Interviewer: The target is an RsaL-like HTH domain-containing protein from Betaproteobacteria: MKLKIYTGAEVRELRRKLHLNQSEFWAPFQTTQSGGSRYESGREIPDPVQVLLNIAFGTDAKAAAIFDELRAFGNPKNKAKAAQGEAK

The starting binder is this nanobody, numbered sequentially along its chain: EVQLLESGGGEVQPGGSLRLSCAASGFTSPFSPMSWYRQAPGKQREWVSIIMFGSYTRYAESVKGRFTISRDNAKNTLYLQMSSLRAEDTAVYYCARLTTSDDDDDDEPVLYWGQGTLVTVKP

The predicted pose of the binder on its target:
Amino acid sequence: MKLKIYTGAEVRELRRKLHLNQSEFWAPFQTTQSGGSRYESGREIPDPVQVLLNIAFGTDAKAAAIFDELRAFGNPKNKAKAAQGEAK
Amino acid sequence: EVQLLESGGGEVQPGGSLRLSCAASGFTSPFSPMSWYRQAPGKQREWVSIIMFGSYTRYAESVKGRFTISRDNAKNTLYLQMSSLRAEDTAVYYCARLTTSDDDDDDEPVLYWGQGTLVTVKP
């Protein structure tokens, strides 16, 4: 699955479109206001946060694929569902 | 493609209540943000409320305490419960999503809008 790599500037613009301050925006991503401020100012956003941004803001197909793959990895009962999604 | 369809608007007296619904066609991630906006006659469209991760919510100060946003993930439906309505709440209410088009993986996420539902609070 390809991830879009969000820049700090892109995320700042998304935050402004959502009418959220830094604390509010970054909290769902388990990131402090100060951590978020550093990302928005140009610090590289780590791959795990990039995954979360893709789930929240990417296409619905990408979000579903990421979610299903993670569920299959963490729960063997879900492997059949992930394999069926890949076959499509 | 995801399409958004609002319903539940109508005329109401001051102090009354309405519940708006926004049905999303197709899959919508329970983690992607969904929001309500409104546009009063002669004014710019303004943000009203947002829900993220199914439960993280925030409200514009003008509606805080009177409006409640919620989401039924099983029905792909967003709600806005409005109480203590005032004349200044008269507006067309729009459901919106911030997400990326399927056409280009590098596209910047943009707001996608429903058609709107009219709420009229009588003077």
């Amino acid at each position: 699955m390809k991830l879009k790599i969000y820049t700090g500037a892109e995320v700042r613009e998304l935050r402004r479109k959502l009418h959220l301050n830094q604390s509010e925006f970054w909290a769902p991503f388990q990131t402090t206001q100060s951590g978020g401020s550093r990302y928005e100012s140009g610090r590289e956003i780590p791959d795990p946060v990039q995954v979360l941004l893709n789930i929240a803001f990417g296409t619905d197909a990408k979000a579903a694929a990421i979610f299903d793959e993670l569920r299959a990895f963490g729960n063997p009962k879900n492997k059949a569902k992930a394999a069926q999604g890949e076959a499509k | 493609e995801v399409q958004l369809l609002e319903s539940g608007g109508g005329e109401v007296q001051p102090g009354g209540s309405l519940r708006l619904s926004c049905a999303a066609s197709g899959f919508t991630s329970p983690f992607s943000p969904m929001s309500w906006y409104r546009q009063a006659p002669g004014k710019q469209r303004e943000w009203v409320s947002i829900i993220m991760f199914g439960s993280y919510t925030r409200y514009a100060e003008s509606v805080k305490g009177r409006f409640t946003i919620s989401r039924d993930n099983a029905k792909n439906t967003l709600y806005l419960q409005m109480s203590s309505l005032r004349a200044e709440d008269t507006a067309v209410y729009y459901c919106a999503r911030l997400t990326t088009s399927d056409d280009d993986d590098d596209d910047e996420p943009v707001l996608y809008w429903g058609q709107g539902t009219l709420v009229t609070v009588k003077p």

Every structure and binding effect discussed here is computed rather than measured.

If you try T28R+F31W in the binder, what do you anticipate for binding?

Designer: Essentially no predicted change, so the starting design remains our template. The binder's Trp31 rests against the target's Ile55 and Phe67 as Phe31 does, suggesting room for a larger ring. Arg28, like the threonine it replaces, only grazes the target's Asp60.

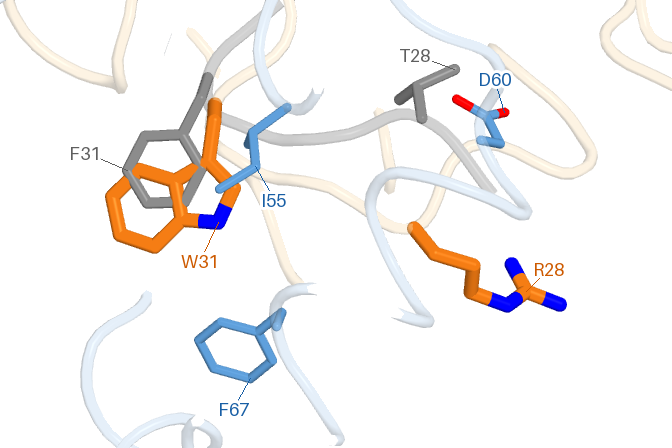
F31W and T28R, with old side chains in gray, new ones in orange and the target's Ile55, Asp60 and Phe67 in blue. These views use one predicted model apiece and draw its polar contacts as dashes; the description keeps to bonds found in a majority of the models.

Interviewer: Would you expect the T28G+S29R+E108S mutant to bind less well than the template?

Designer: Yes, weaker binding is expected, and the template stays. The binder's Thr28 and Ser29 only skim the target, while its Glu108 forms a salt bridge with the target's Lys17. Removing that charge may hurt, but the mutant cannot be placed reliably, so the cause is uncertain.

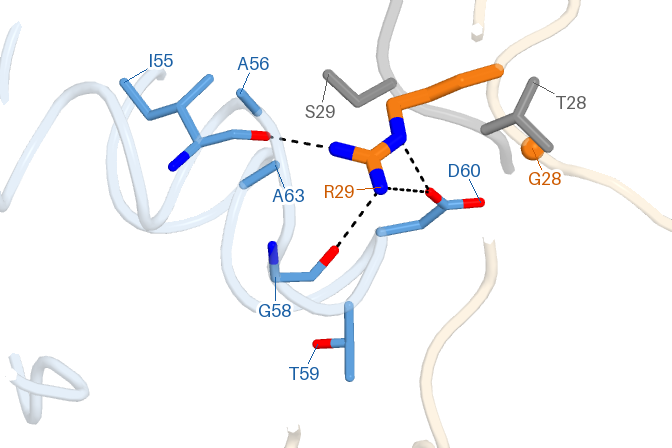
S29R and T28G, with the target's Ile55, Asp60 and Ala63.

Interviewer: What's the likely effect of F27Y+R58E?

Designer: A large predicted loss in binding, so both swaps are dropped. The template's Phe27 lies against the target's Asp60 and Ala64, and binder Arg58 pairs with target Glu24. A glutamate facing Glu24 could be repelled, though there is no dependable model of this complex and F27Y may contribute.

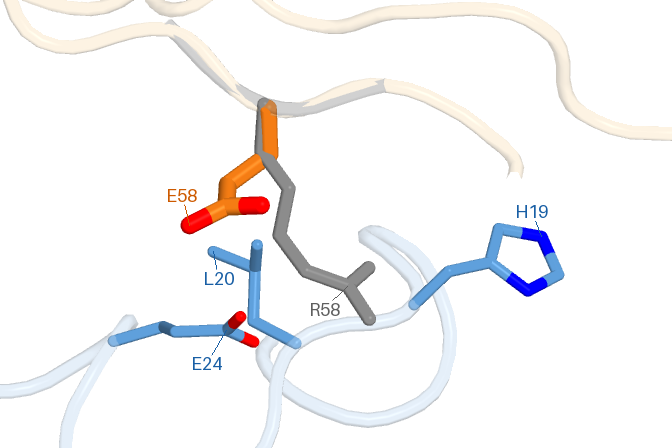
R58E laid onto the template's pose, with the target's His19, Leu20 and Glu24.

Interviewer: After T99V+T100V+P109T, does predicted binding go down?

Designer: No, it goes up, and this mutant becomes the template. In the binder's CDR3 loop, Val99 trades threonine's hydrogen bond to the target's Gly58 backbone for contact with Thr59. Binder Val100 loses the hydroxyl's bond to target Phe57 but keeps their backbone-to-backbone bond, and its packing shifts from the target's Gly58 and Thr59 to Lys4, Tyr6, Leu14 and Phe57.

Binder Thr109 largely gives up proline's contacts with the target's Leu14, Lys17 and Phe57. Seating Val100 in a mostly nonpolar patch plausibly outweighs the losses, although the swaps are not separated.

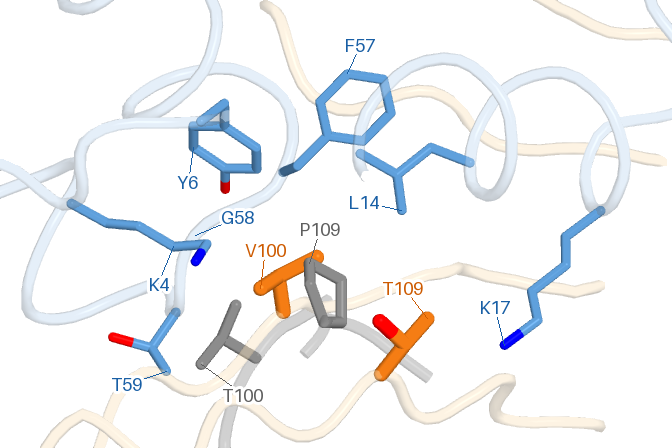
T100V and P109T, with the target's Lys4, Tyr6, Leu14, Lys17 and Phe57.

Interviewer: If you try S32F+M52L, what do you anticipate?

Designer: A decline in predicted binding, so neither is kept. Binder Phe32 meets target Ala56 more fully than serine does. However, binder Leu52 retains methionine's contact with the target's Pro28 while missing Phe29, and binder Phe31 leaves target Ile55. Methionine's longer, flexible chain may fit here better.

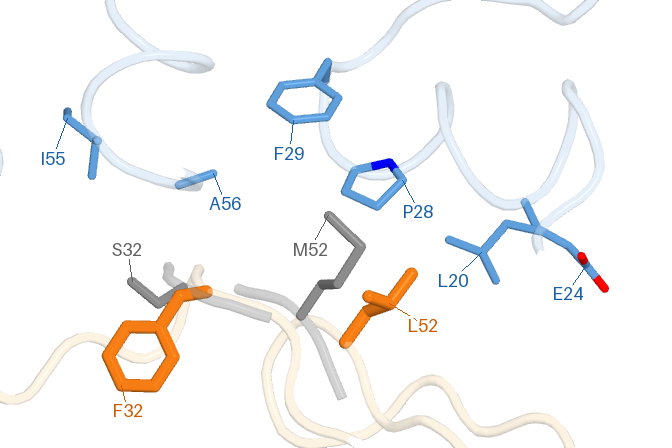
M52L and S32F, with the target's Pro28, Phe29, Ile55 and Ala56.

Interviewer: Would you expect G26E+S29G+I50V to weaken binding?

Designer: No, comparable binding is expected, and the template stands. Binder positions 26 and 29 hardly engage the target before or after. The shorter binder Val50 keeps the target's Leu20 but loses Leu18, apparently at little cost.

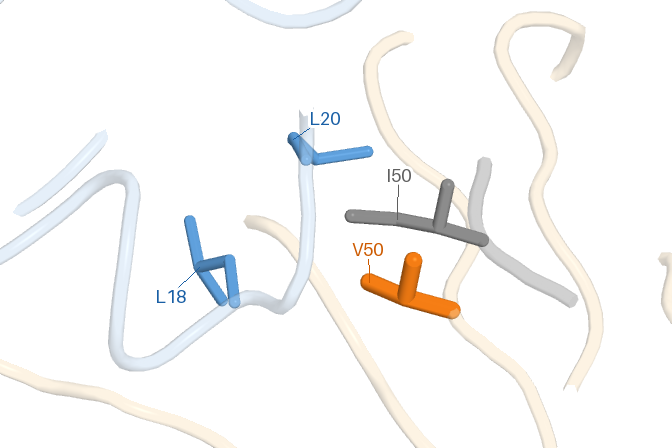
I50V, with the target's Leu18 and Leu20.

Interviewer: What is F53L+D107S likely to do?

Designer: A gain in binding is predicted, making this the new template. Binder Asp107 forms a salt bridge with the target's Lys4 but also sits near its negatively charged Glu10. Serine hydrogen-bonds to that lysine instead, presumably escaping the repulsion.

Binder Leu53 keeps phenylalanine's contact with target Pro28 and drops Ala56. Meanwhile, binder Met52 reaches target Leu20, and binder Tyr56 gains a hydrogen bond to target Gln30. Either swap could be responsible for the improvement.

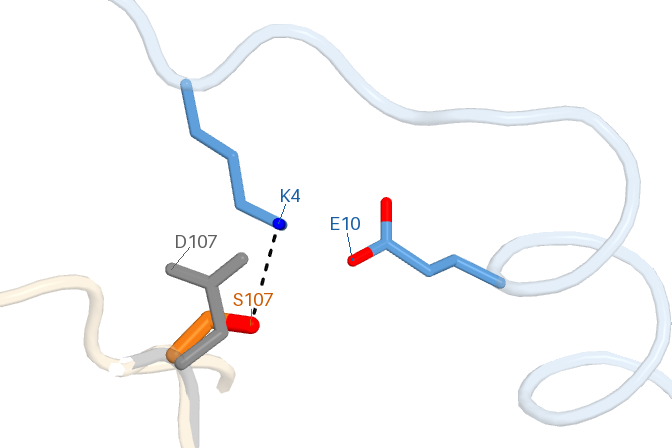
D107S, with the target's Lys4 and Glu10.

Interviewer: Does predicted binding fall after V100Y?

Designer: Yes, sharply, so valine stays. The binder's Val100 nestles among the target's Lys4, Tyr6, Leu14 and Phe57. With tyrosine, no trustworthy bound arrangement emerges. The ring is probably too big for that space.

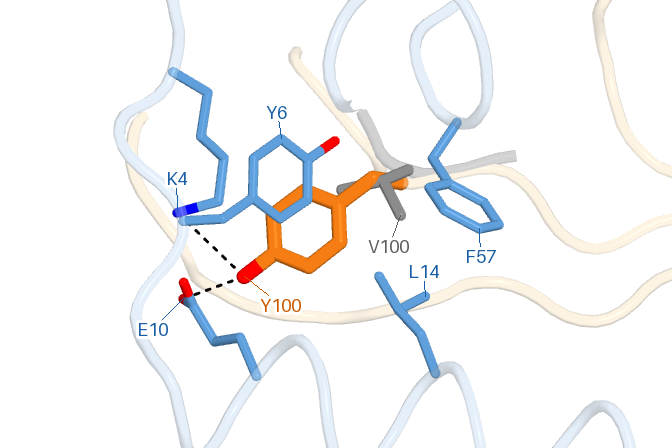
V100Y, with the target's Lys4, Tyr6, Glu10, Leu14 and Phe57.

Interviewer: What would you anticipate from L53I+V100I?

Designer: Weaker predicted binding, and the template holds. Binder Ile53 touches target Pro28 as leucine does. Binder Ile100 keeps the backbone bond to the target's Phe57 but loses Leu14. Hydrogen bonds from the binder's Tyr37 and Tyr56 to the target's His19 and Gln30 also disappear. Even one extra carbon at position 100 may upset the fit, though L53I could share the blame.

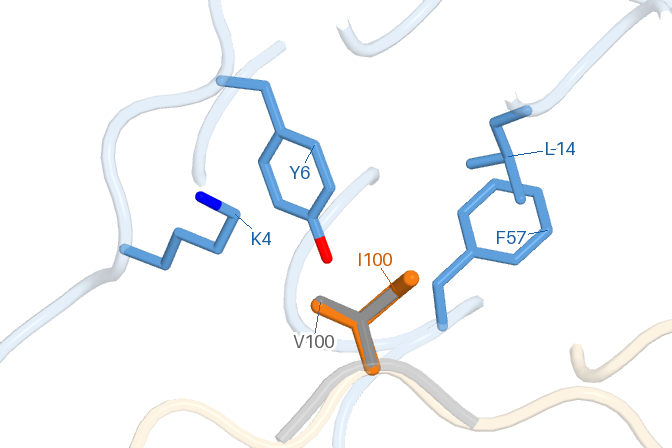
V100I, with the target's Lys4, Tyr6, Leu14 and Phe57.

Interviewer: Would you expect the R58Y mutant to bind less well?

Designer: No, better binding is expected, and Tyr58 joins the template. Like arginine, it lies against the target's Leu20 and Glu24, but it exchanges the salt bridge with Glu24 for a hydrogen bond to that residue's backbone. A rigid ring with a polar tip seems to suit this surface better than a flexible, charged chain.

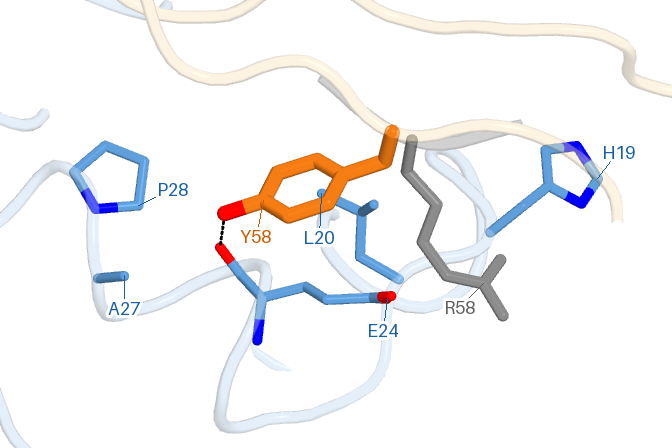
R58Y, with the target's His19, Leu20, Glu24, Ala27 and Pro28.

Interviewer: What's the likely effect of D103S?

Designer: No real change in predicted binding, so it is not adopted. Neither aspartate nor serine at this binder position makes lasting contact with the target.

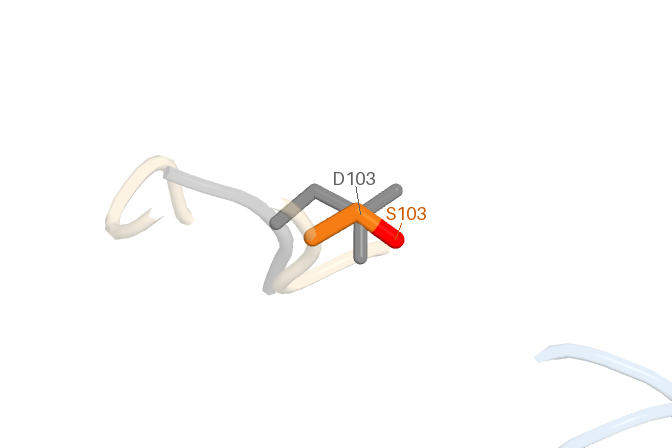
D103S, with no target residue close enough to be drawn.

Interviewer: With S101D, does binding go down?

Designer: No, it is predicted to stay level, and the template keeps Ser101. Aspartate leans on the target's Thr59, which serine only brushes, but the added contact brings no evident benefit.

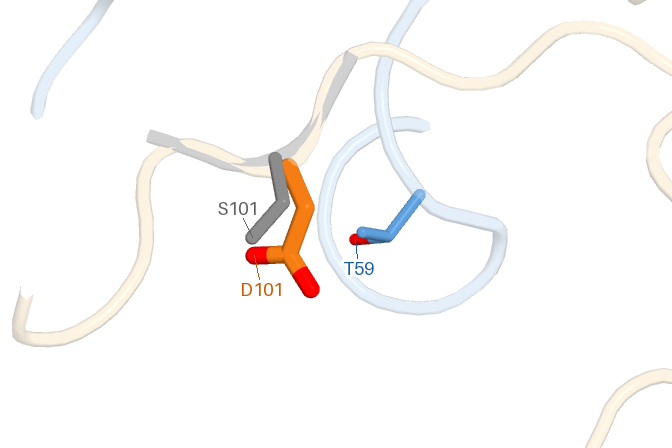
S101D, with the target's Thr59.

Interviewer: If you try P30R+S101D+L111I, what do you anticipate?

Designer: Essentially unchanged binding in the prediction, so the template is unchanged too. Binder Asp101 again settles against target Thr59, and binder Leu98 picks up target Phe57. Binder positions 30 and 111 have no stable contact either way, which may explain their tolerance.

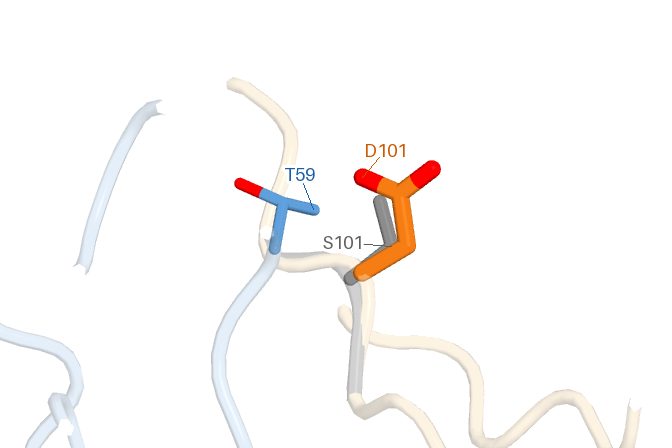
S101D in the combined mutant, with the target's Thr59.

Interviewer: Would you expect Y58K+S101W+D102R to bind less well than the template?

Designer: Yes, weaker binding is anticipated, and the mutant is set aside. Binder Lys58 restores the salt bridge with the target's Glu24 and bonds to its His19 backbone, while binder Trp101 rests on target Thr59. But the tyrosine ring is gone, and D102R removes a salt bridge to the target's Lys62 while putting positive charge beside its Lys4. The binder also loses links to the target's Asp60 and Gln30, and its Tyr37 stops packing against target His19. Any of these losses could matter.

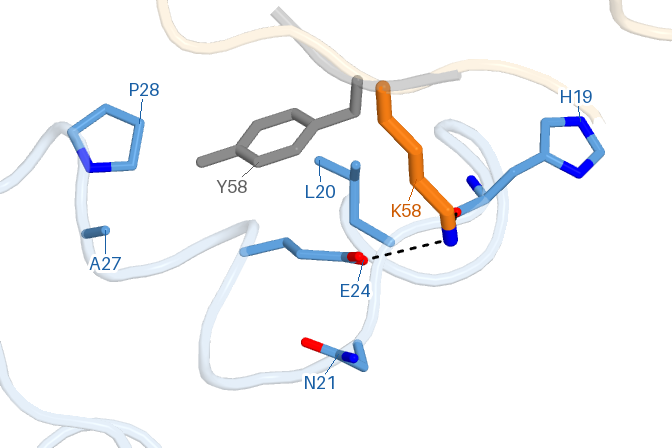
Y58K, with the target's His19, Leu20 and Glu24.

Interviewer: What is M34L likely to do?

Designer: Predicted binding is about the same, so the template keeps Met34. Neither side chain engages the target consistently, and the binder seems to accommodate both.

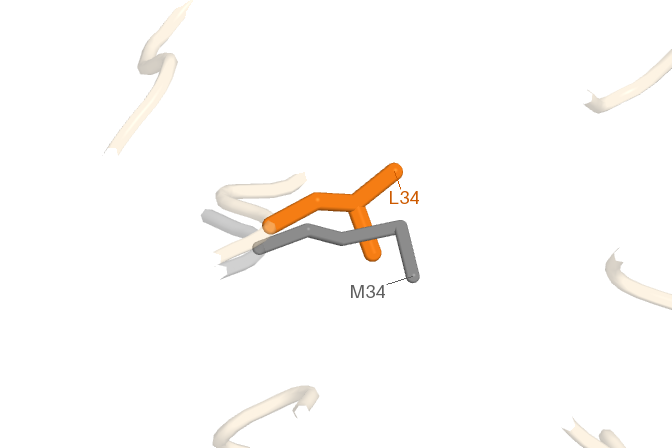
M34L, with no target residue near enough to show.

Interviewer: After F31L+V100N, does predicted binding drop?

Designer: Yes, it drops, and neither swap is kept. Binder Leu31 still meets target Ile55. Binder Asn100 keeps the backbone bond to the target's Phe57, hydrogen-bonds to Tyr6 and touches Gly58, but gives up valine's nonpolar packing. Binder Asp102 also loses the target's Lys4 and Lys62. A polar side chain seems a poor trade at position 100, although F31L may play a part.

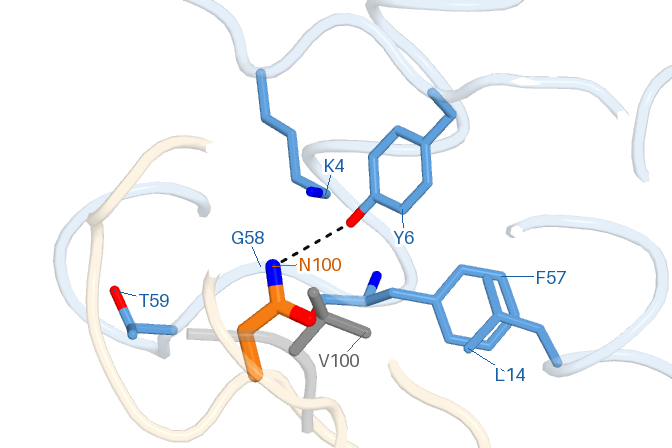
V100N, with the target's Tyr6, Leu14, Phe57 and Gly58.

Interviewer: What would you anticipate from S32Y+M52L?

Designer: A decline in predicted binding, leaving the template in place. Binder Tyr32 only skims the target's Ala56, as serine does, along with Asp60. Binder Leu52 gains the target's Leu20 but again loses Phe29, and a backbone hydrogen bond to target Asp60 passes from binder Ser29 to Phe27. Both M52L mutants also carry a ring at position 32, so those effects cannot be separated.

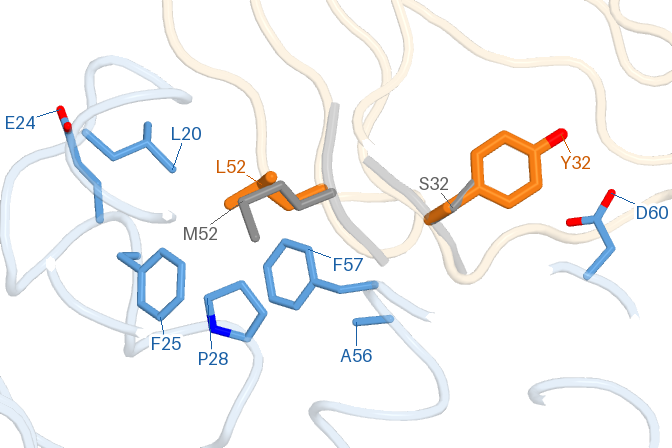
M52L and S32Y, with the target's Leu20, Pro28, Ala56 and Asp60.

Interviewer: Which design is best overall?

Designer: The one carrying F53L+R58Y+T99V+T100V+D107S+P109T, which has a confidently modelled interface and is predicted to bind far better than the start: EVQLLESGGGEVQPGGSLRLSCAASGFTSPFSPMSWYRQAPGKQREWVSIIMLGSYTYYAESVKGRFTISRDNAKNTLYLQMSSLRAEDTAVYYCARLVVSDDDDDSETVLYWGQGTLVTVKP

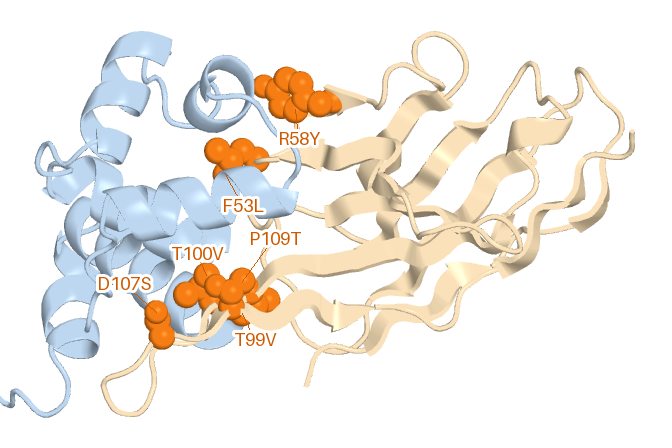
The final complex, with the target in pale blue, the binder in pale orange and side chains that differ from the start as orange spheres.

Interviewer: What does this target want from a binder?

Designer: The predictions favor a compact, nonpolar valine at binder position 100, tucked against the target's Tyr6, Leu14 and Phe57. At binder position 58, they favor tyrosine, which covers target Leu20 and bonds to the Glu24 backbone. Single swaps support both choices.

The rest is less certain, coming from grouped swaps or contacts alone. In the favored design, the binder's Met52 and Leu53 cover the target's Pro28 and Phe29. Binder Pro33, Ile50 and Leu98 give nonpolar contact around target Leu18, and binder Val99 meets target Thr59. The binder's aromatic Tyr37 and Trp47 meet target His19, and its Phe31 meets target Ile55. For polar contacts, the binder's Arg97, Asp102 and Ser107 pair with the target's Asp60, Lys62 and Lys4, respectively.

The swaps tried at binder positions 30, 34, 101, 103 and 111 make little difference. The predictions argue most clearly against a bulky ring at binder position 100. More tentatively, they disfavor isoleucine or asparagine there, negative charge at 58, positive charge at 102, and leucine at 52 combined with an aromatic residue at 32.